Nanobody recognition of a putative quinol monooxygenase

The target is a putative quinol monooxygenase from Streptomyces hygroscopicus.

Target sequence: MSHTYLQIIVDYQIESGAEQTVLEALAHLAADSRQEPGNLSYEFFRDVEDPLHVVVLERYTDDEAFAAHRASPHFATIATEQIIPHLTERVVRTFSSR

Starting nanobody, numbered sequentially along the chain: EVQLVESGGGLVQAGGSLRLSCAASGFSIARQVGYWYRQAPGKEREWVAAIDSDGDTEYADSVKGRFTISRDNSKNTVYLQMNSLKPEDTAVYYCNVWRRISKYVYKMYWGQGTQVTVSS

Computed backbone of the complex, before any changes:
């Protein structure tokens, strides 16, 4: 039996002083993302060794589901308006489970 | 080695126009997602405009109908045409690009900014 899914790993580096703003926006984005039909999980974690570094772990059923996430109003609005302005770096990596 | 350099800012009277340029080096701007942000003194950086990989554009409500984002692949540059400028448009304008490095990796880059000052 195949357990195919798309794993997304996002690294954020946050501008000093914007930590709370970004974490609050991520909580909102996570809640909205979990309501997407193709989202399997959405979790984010703060690096204990660098509190300006956050890792986001997202899983989607397939590439189409992830494309729908990126096209969603909540992604475009929250990421573009509330998260990106406070980041010095953002790297997205994608992996297939199979 | 990747750089984004904004230019075209300056002092302009209210009602005037400016065109900002964001020149990319170290990668091709073609089919990348581009953004303009701005930051006024004492305020948070705010989104202004976006152009996606297919060339579709979006704008913040405060600039709709006055600003136009565009891309010229032959010059490896993203532009922001700003018309009907108002004093509240005074800010440092920043270019931001999401570069697709590979099928599996995207990375975000900022420029250093260009100052726009609109006098009444």
């Amino acid at each position: 039996m195949s357990h195919t899914y798309l794993q997304i790993i996002v690294d954020y580096q946050i501008e000093s002083g914007a930590e709370q703003t970004v974490l609050e926006a991520l909580a909102h984005l996570a809640a909205d993302s979990r309501q997407e039909p193709g989202n399997l999980s959405y979790e984010f974690f703060r690096d204990v060794e660098d509190p300006l570094h956050v890792v986001v772990l997202e899983r989607y059923t397939d590439d189409e589901a992830f494309a729908a996430h990126r096209a969603s109003p909540h992604f475009a609005t929250i990421a573009t308006e509330q998260i990106i302005p406070h980041l010095t770096e953002r790297v997205v990596r994608t992996f297939s489970s199979r | 080695e990747v750089q984004l350099v904004e230019s075209g800012g300056g002092l302009v009277q209210a009602g005037g126009s400016l065109r900002l340029s964001c020149a990319a080096s170290g990668f091709s701007i073609a089919r990348q997602v581009g953004y303009w942000y701005r930051q006024a003194p004492g305020k948070e950086r705010e989104w202004v405009a976006a152009i996606d990989s297919d060339g579709d554009t979006e704008y913040a409500d405060s600039v709709k109908g006055r600003f136009t984002i565009s891309r010229d692949n032959s010059k490896n540059t993203v532009y922001l045409q700003m018309n009907s400028l108002k004093p509240e448009d005074t800010a440092v304008y920043y270019c931001n690009v999401w570069r697709r490095i590979s099928k599996y990796v995207y990375k975000m880059y900022w420029g250093q900014g260009t100052q726009v000052t609109v006098s009444s």

All structures and binding effects described here are predicted by computation, not measured.

1. The first variant makes two swaps in the binder's CDR3, W98F and K107R. W98 rests against target R70, F75 and R90, and K107 against target V91. From what the model says, the pair likely enhances binding, and the variant becomes the parent. F98 meets target R90 and V92, while R107 keeps V91 but lies near the similarly charged target R93. The smaller ring may fit better, though this variant cannot separate the two swaps.

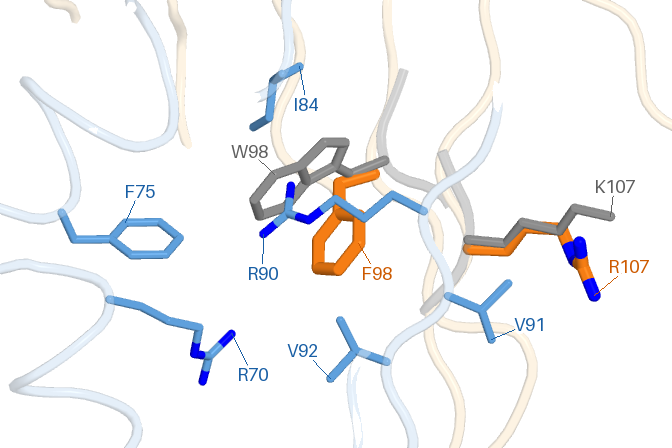
W98F and K107R beside target R70, F75, I84, R90, V91 and V92, with old side chains gray, new ones orange and target residues blue. In every panel, a dashed line is a polar contact in that particular model; the text follows the consensus of the predictions, so the two can differ.

2. Y104S replaces a CDR3 tyrosine that hydrogen-bonds to target T94 through its backbone. According to the structural model, the swap increases binding, and it is carried forward. Serine makes the same bonds, so the contacts do not explain the gain. The ring may be needless bulk where the main chain does the work.

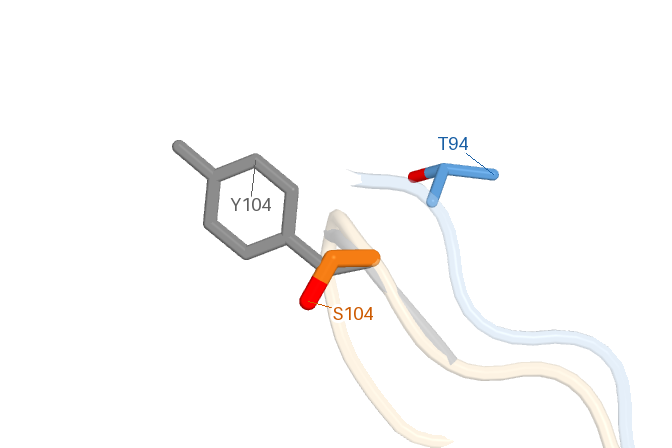
Y104S beside target T94.

3. Y106A removes the ring from a CDR3 residue whose backbone pairs with that of target V92. The predicted verdict on binding is much worsened, and the parent stays. The model cannot place this variant on the target with confidence, so its contacts are unknown. The tyrosine may help steady the interface in this parent.

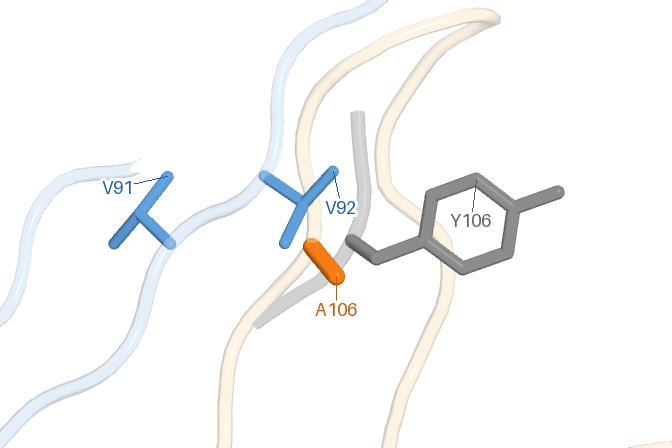
Y106A laid onto the parent's pose, near target V91 and V92.

4. S104P puts proline where the binder's backbone bonds to target T94. Carrying it, the binder is expected to attach far less firmly, and serine is kept. Proline retains the bond between the backbones and touches target T94 and F95, but the second hydrogen bond disappears. Its rigid ring and missing amide hydrogen probably suit pairing with a strand poorly.

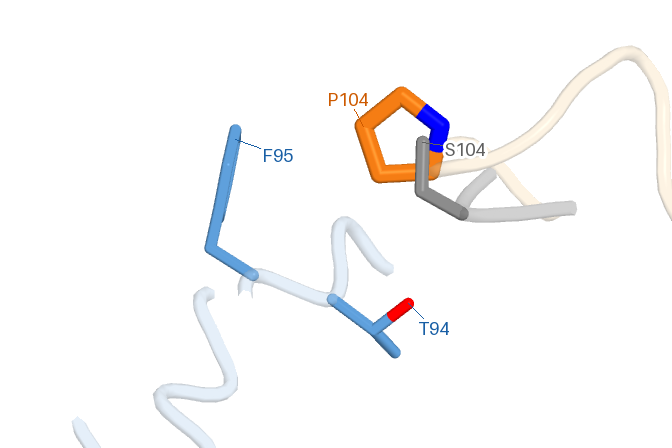
S104P beside target T94 and F95.

5. Y106K puts a flexible, positive side chain on the binder residue paired with target V92. This form is predicted to grip the target far less tightly and is dropped. The binder shifts: K106 now forms a salt bridge with target E43, touches F45, pairs with the backbone of R46 and sits near the positive R34. These contacts belong to a different pose and apparently do not compensate for the original one.

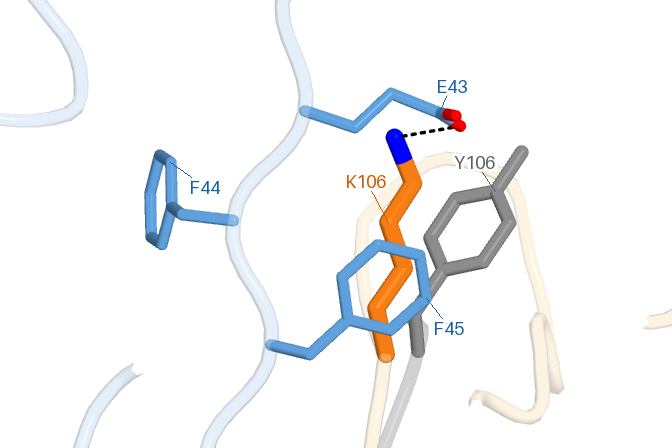
Y106K near target E43, F44 and F45, with the old binder laid onto the new pose.

6. V33E changes a CDR1 valine that has no consistent contact with the target. The model suggests that the swap enhances binding, and this variant becomes the parent. E33 forms a salt bridge with target R70. The likely benefit is an added anchor, with opposite charges meeting outside the stretch held by CDR3.

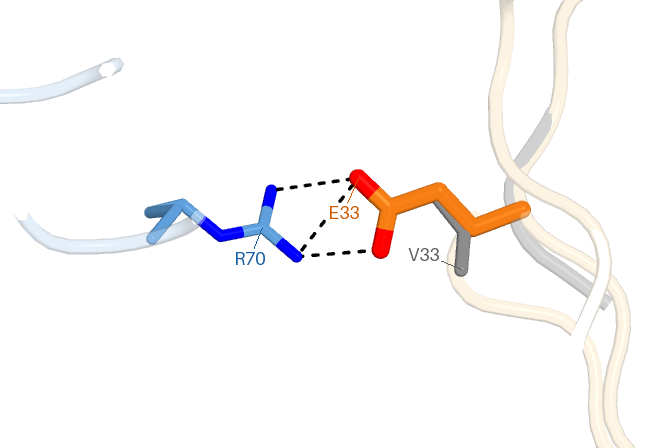
V33E beside target R70.

7. Y106A is tried in the parent that now carries E33, where Y106 both pairs with the backbone of target V92 and leans on that residue. In the structural model, binding is essentially unaffected, and tyrosine stays. Alanine keeps the backbone bond and loses the packing. Only V33E distinguishes this from variant 3, so the salt bridge may hold the pose well enough to make the ring dispensable.

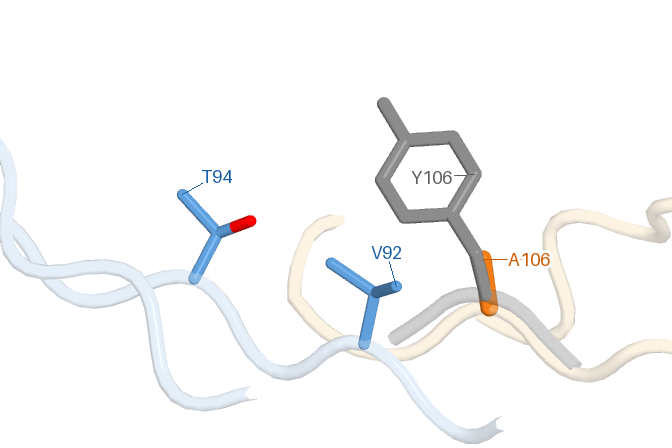
Y106A near target V92 and T94.

8. F98W and Y106R come together. Binder F98 touches target R70, R90 and V92, and Y106 lies against V92. The computed verdict is much weaker binding, so neither is kept. W98 loses R70, while R106 retains its backbone bond but brings a positive charge near that same arginine. Elsewhere, binder R107 leaves target R93 for a salt bridge with E89, binder S104 adds a bond to target T94, and binder V105 meets target R93. Lost packing or repulsion could outweigh these additions.

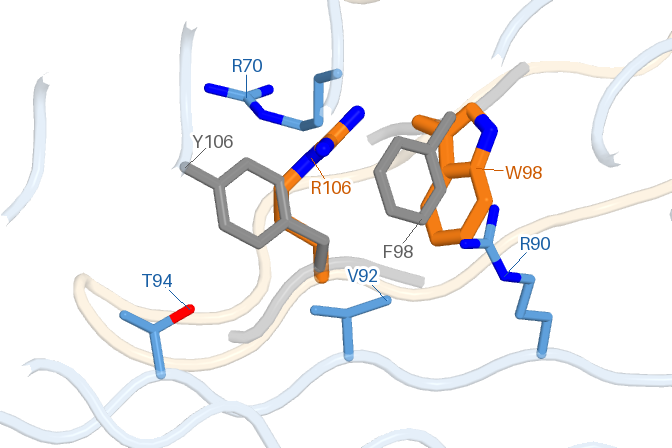
Y106R and F98W among target R70, R90, V92 and T94.

9. N96L changes a residue at the base of the binder's CDR3 that only grazes target I84. With leucine, the binder is predicted to attach less firmly, and asparagine stays. The contact with I84 remains marginal, so the more hydrophobic side chain gains no useful packing. The contacts leave the loss unexplained.

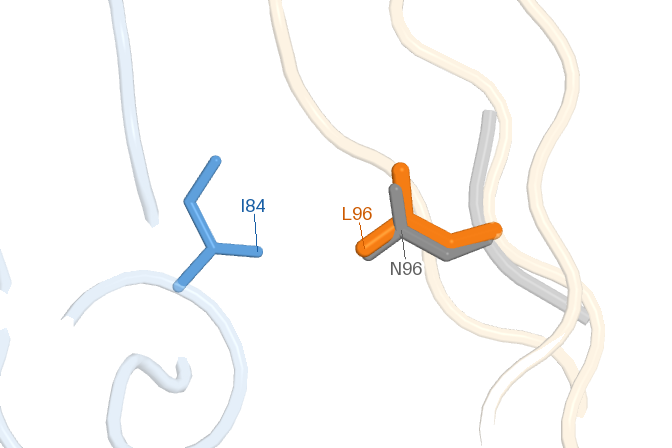
N96L near target I84.

10. F98W is now made alone, enlarging the binder ring that meets target R70, R90 and V92. The F98W form is modelled to grip much less tightly and is discarded. Tryptophan keeps R90 and V92 but loses R70, the partner of binder E33, perhaps because the larger ring fits the space badly. This swap could account for the result of variant 8 without any harm from R106.

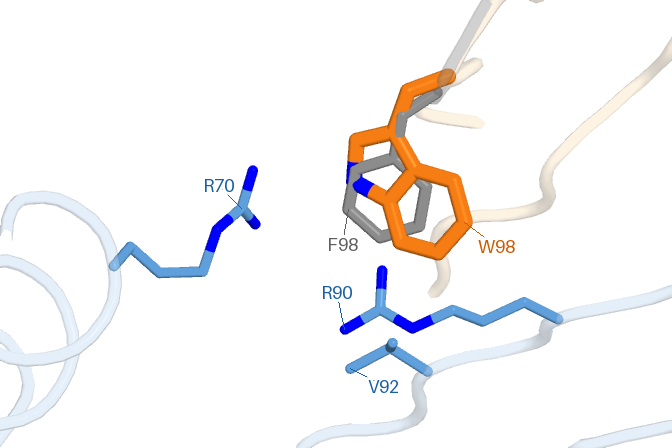
F98W among target R70, R90 and V92.

11. S104G removes the side chain from the binder residue paired with target T94. Going by the model, it likely has little effect on binding, and the parent is unchanged. Glycine keeps the pairing and adds a second backbone bond to T94, while binder V105 settles against target R93. The serine hydroxyl appears unnecessary.

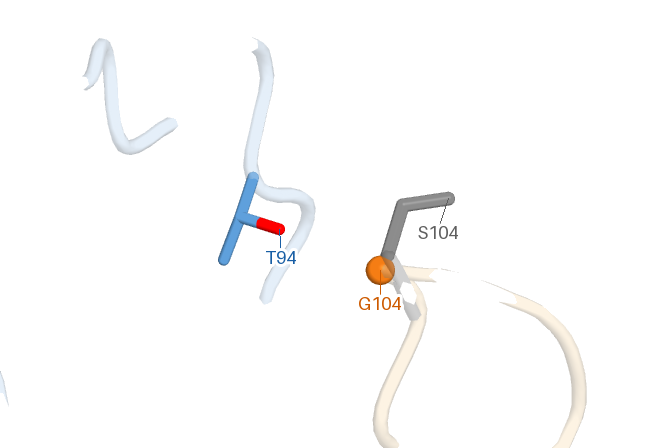
S104G beside target T94.

12. Y106W enlarges the binder ring lying against target V92. According to the structural model, binding stays about the same, so tyrosine is retained. Tryptophan preserves the backbone bond and the V92 contact, and also reaches target T94. With alanine equally tolerated in this parent, packing here seems to contribute little.

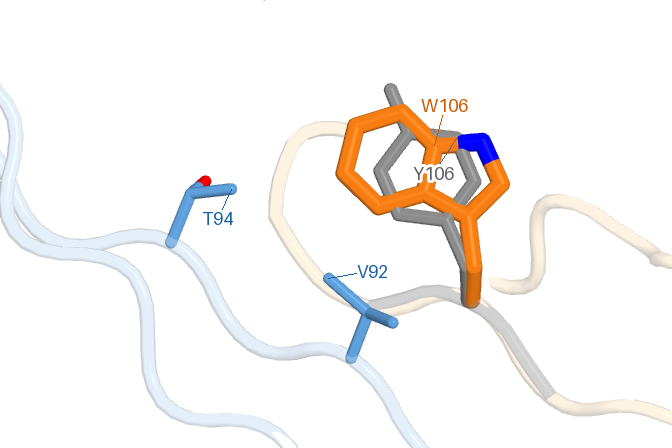
W106 replacing Y106 beside target V92 and T94.

13. F98I and S104D alter the binder's contact with target R70, R90 and V92 and its backbone partner for T94. The predicted verdict is worsened binding, and both are dropped. I98 merely brushes target I84 and R90. D104 adds hydrogen bonds to T94, and binder E44 gains one to target H86. The lost aromatic packing is a plausible cause, but neither swap is isolated.

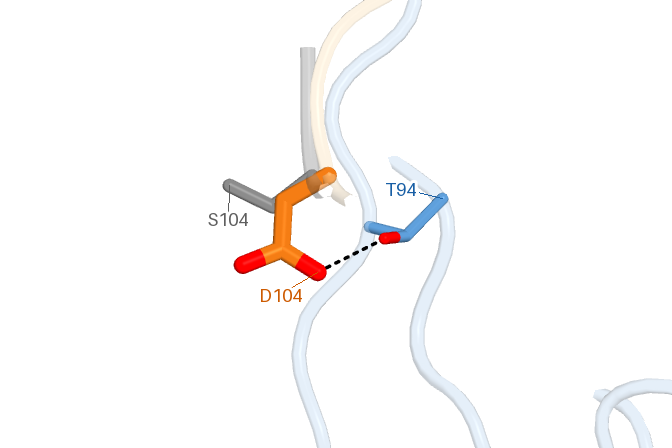
S104D beside target T94.

14. F98I is next combined with V105A. Binder F98 touches target R70, R90 and V92, while V105, also in CDR3, skims target V91, V92 and R93. Carrying both swaps, the binder is expected to attach far less firmly, and the parent stands. I98 again only brushes I84 and R90, and A105 loses the faint V91 contact, although binder S104 gains a bond to target T94. The larger drop than in variant 13 could mean that A105 hurts or that D104 helped.

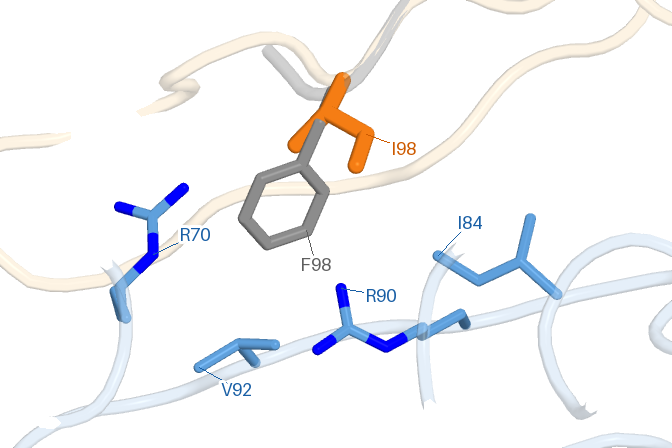
F98I near target R70, I84, R90 and V92.

15. R107S shortens a binder side chain that lies against target V91 and near the positive R93. This form is predicted to grip less tightly, so arginine stays. Serine makes only slight contact with target R90 and V91, while binder V105 gains contact with R93. The long arm's packing seems to be worth more than relief from the nearby charge.

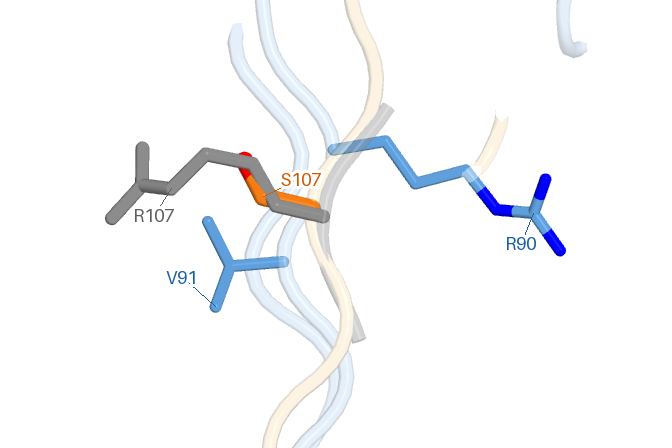
R107S near target R90 and V91.

16. F98V puts a small, branched side chain in place of the binder ring that touches target R70, R90 and V92. From what the model says, it likely diminishes binding, and phenylalanine is kept. Valine makes no lasting target contact, and a new salt bridge from binder R107 to target E89 does not make up the difference. Valine is probably too short to span this site.

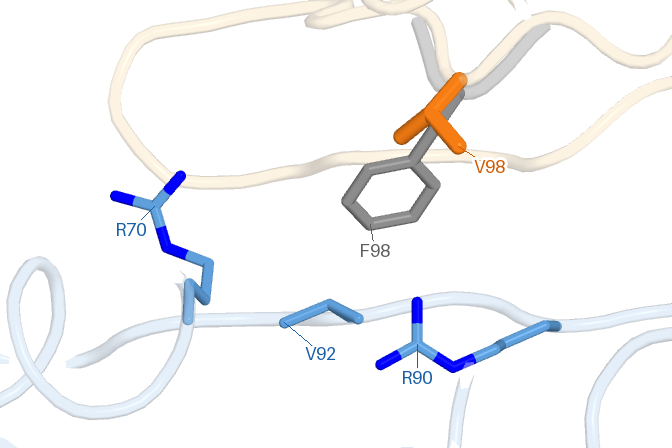
F98V near target R70, R90 and V92.

17. S104T adds a methyl group to the binder residue paired with target T94. The structural model leaves binding about unchanged, and serine remains. Threonine makes the same backbone bond, consistent with a position that accepts several small residues.

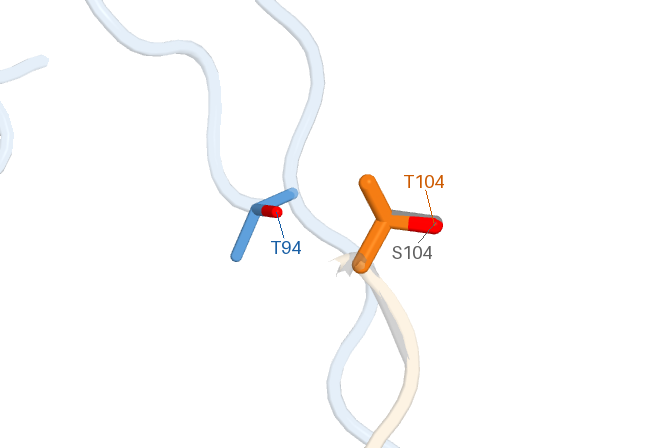
S104T beside target T94.

The best design is variant 6, which carries V33E, W98F, Y104S and K107R. It is predicted to bind far better than the starting nanobody, with a confidently modelled interface.

Final sequence: EVQLVESGGGLVQAGGSLRLSCAASGFSIARQEGYWYRQAPGKEREWVAAIDSDGDTEYADSVKGRFTISRDNSKNTVYLQMNSLKPEDTAVYYCNVFRRISKSVYRMYWGQGTQVTVSS

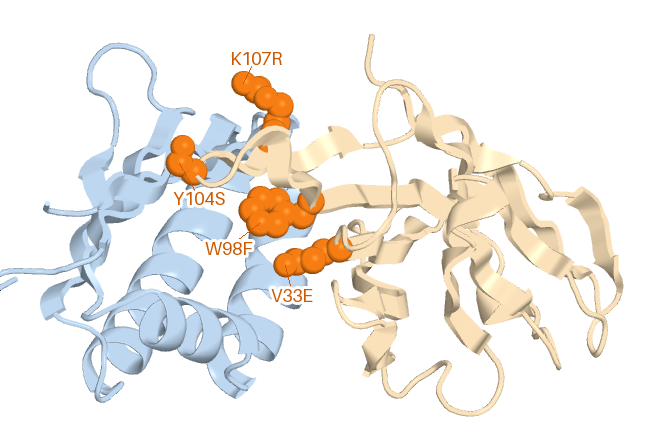
The final complex, with the target pale blue, the binder pale orange and the changed side chains as orange spheres.

The predictions favor a binder whose CDR3 runs along the target's strand, with the backbones of binder residues 104, 106 and 108 paired to target T94, V92 and R90. Binder Y35, Y37, E44, R45, W47 and W110 cover the neighboring helical surface at target T80, E81 and I84 to H86. These residues and M108 are never varied, so their importance is inferred from contacts alone.

Among the binder's side chains, the predictions favor glutamate at 33 to pair with target R70, and phenylalanine at 98 to span target R70, R90 and V92. They also favor a long side chain such as arginine at 107 against target V91, and serine, glycine or threonine at 104. Once E33 is present, position 106 accepts tyrosine, tryptophan or alanine. The swaps to avoid are tryptophan or valine at 98, proline at 104, leucine at 96 and serine at 107, along with lysine at 106, which is tested only without E33. Isoleucine at 98 and arginine at 106 are doubtful, since each appears only alongside another swap.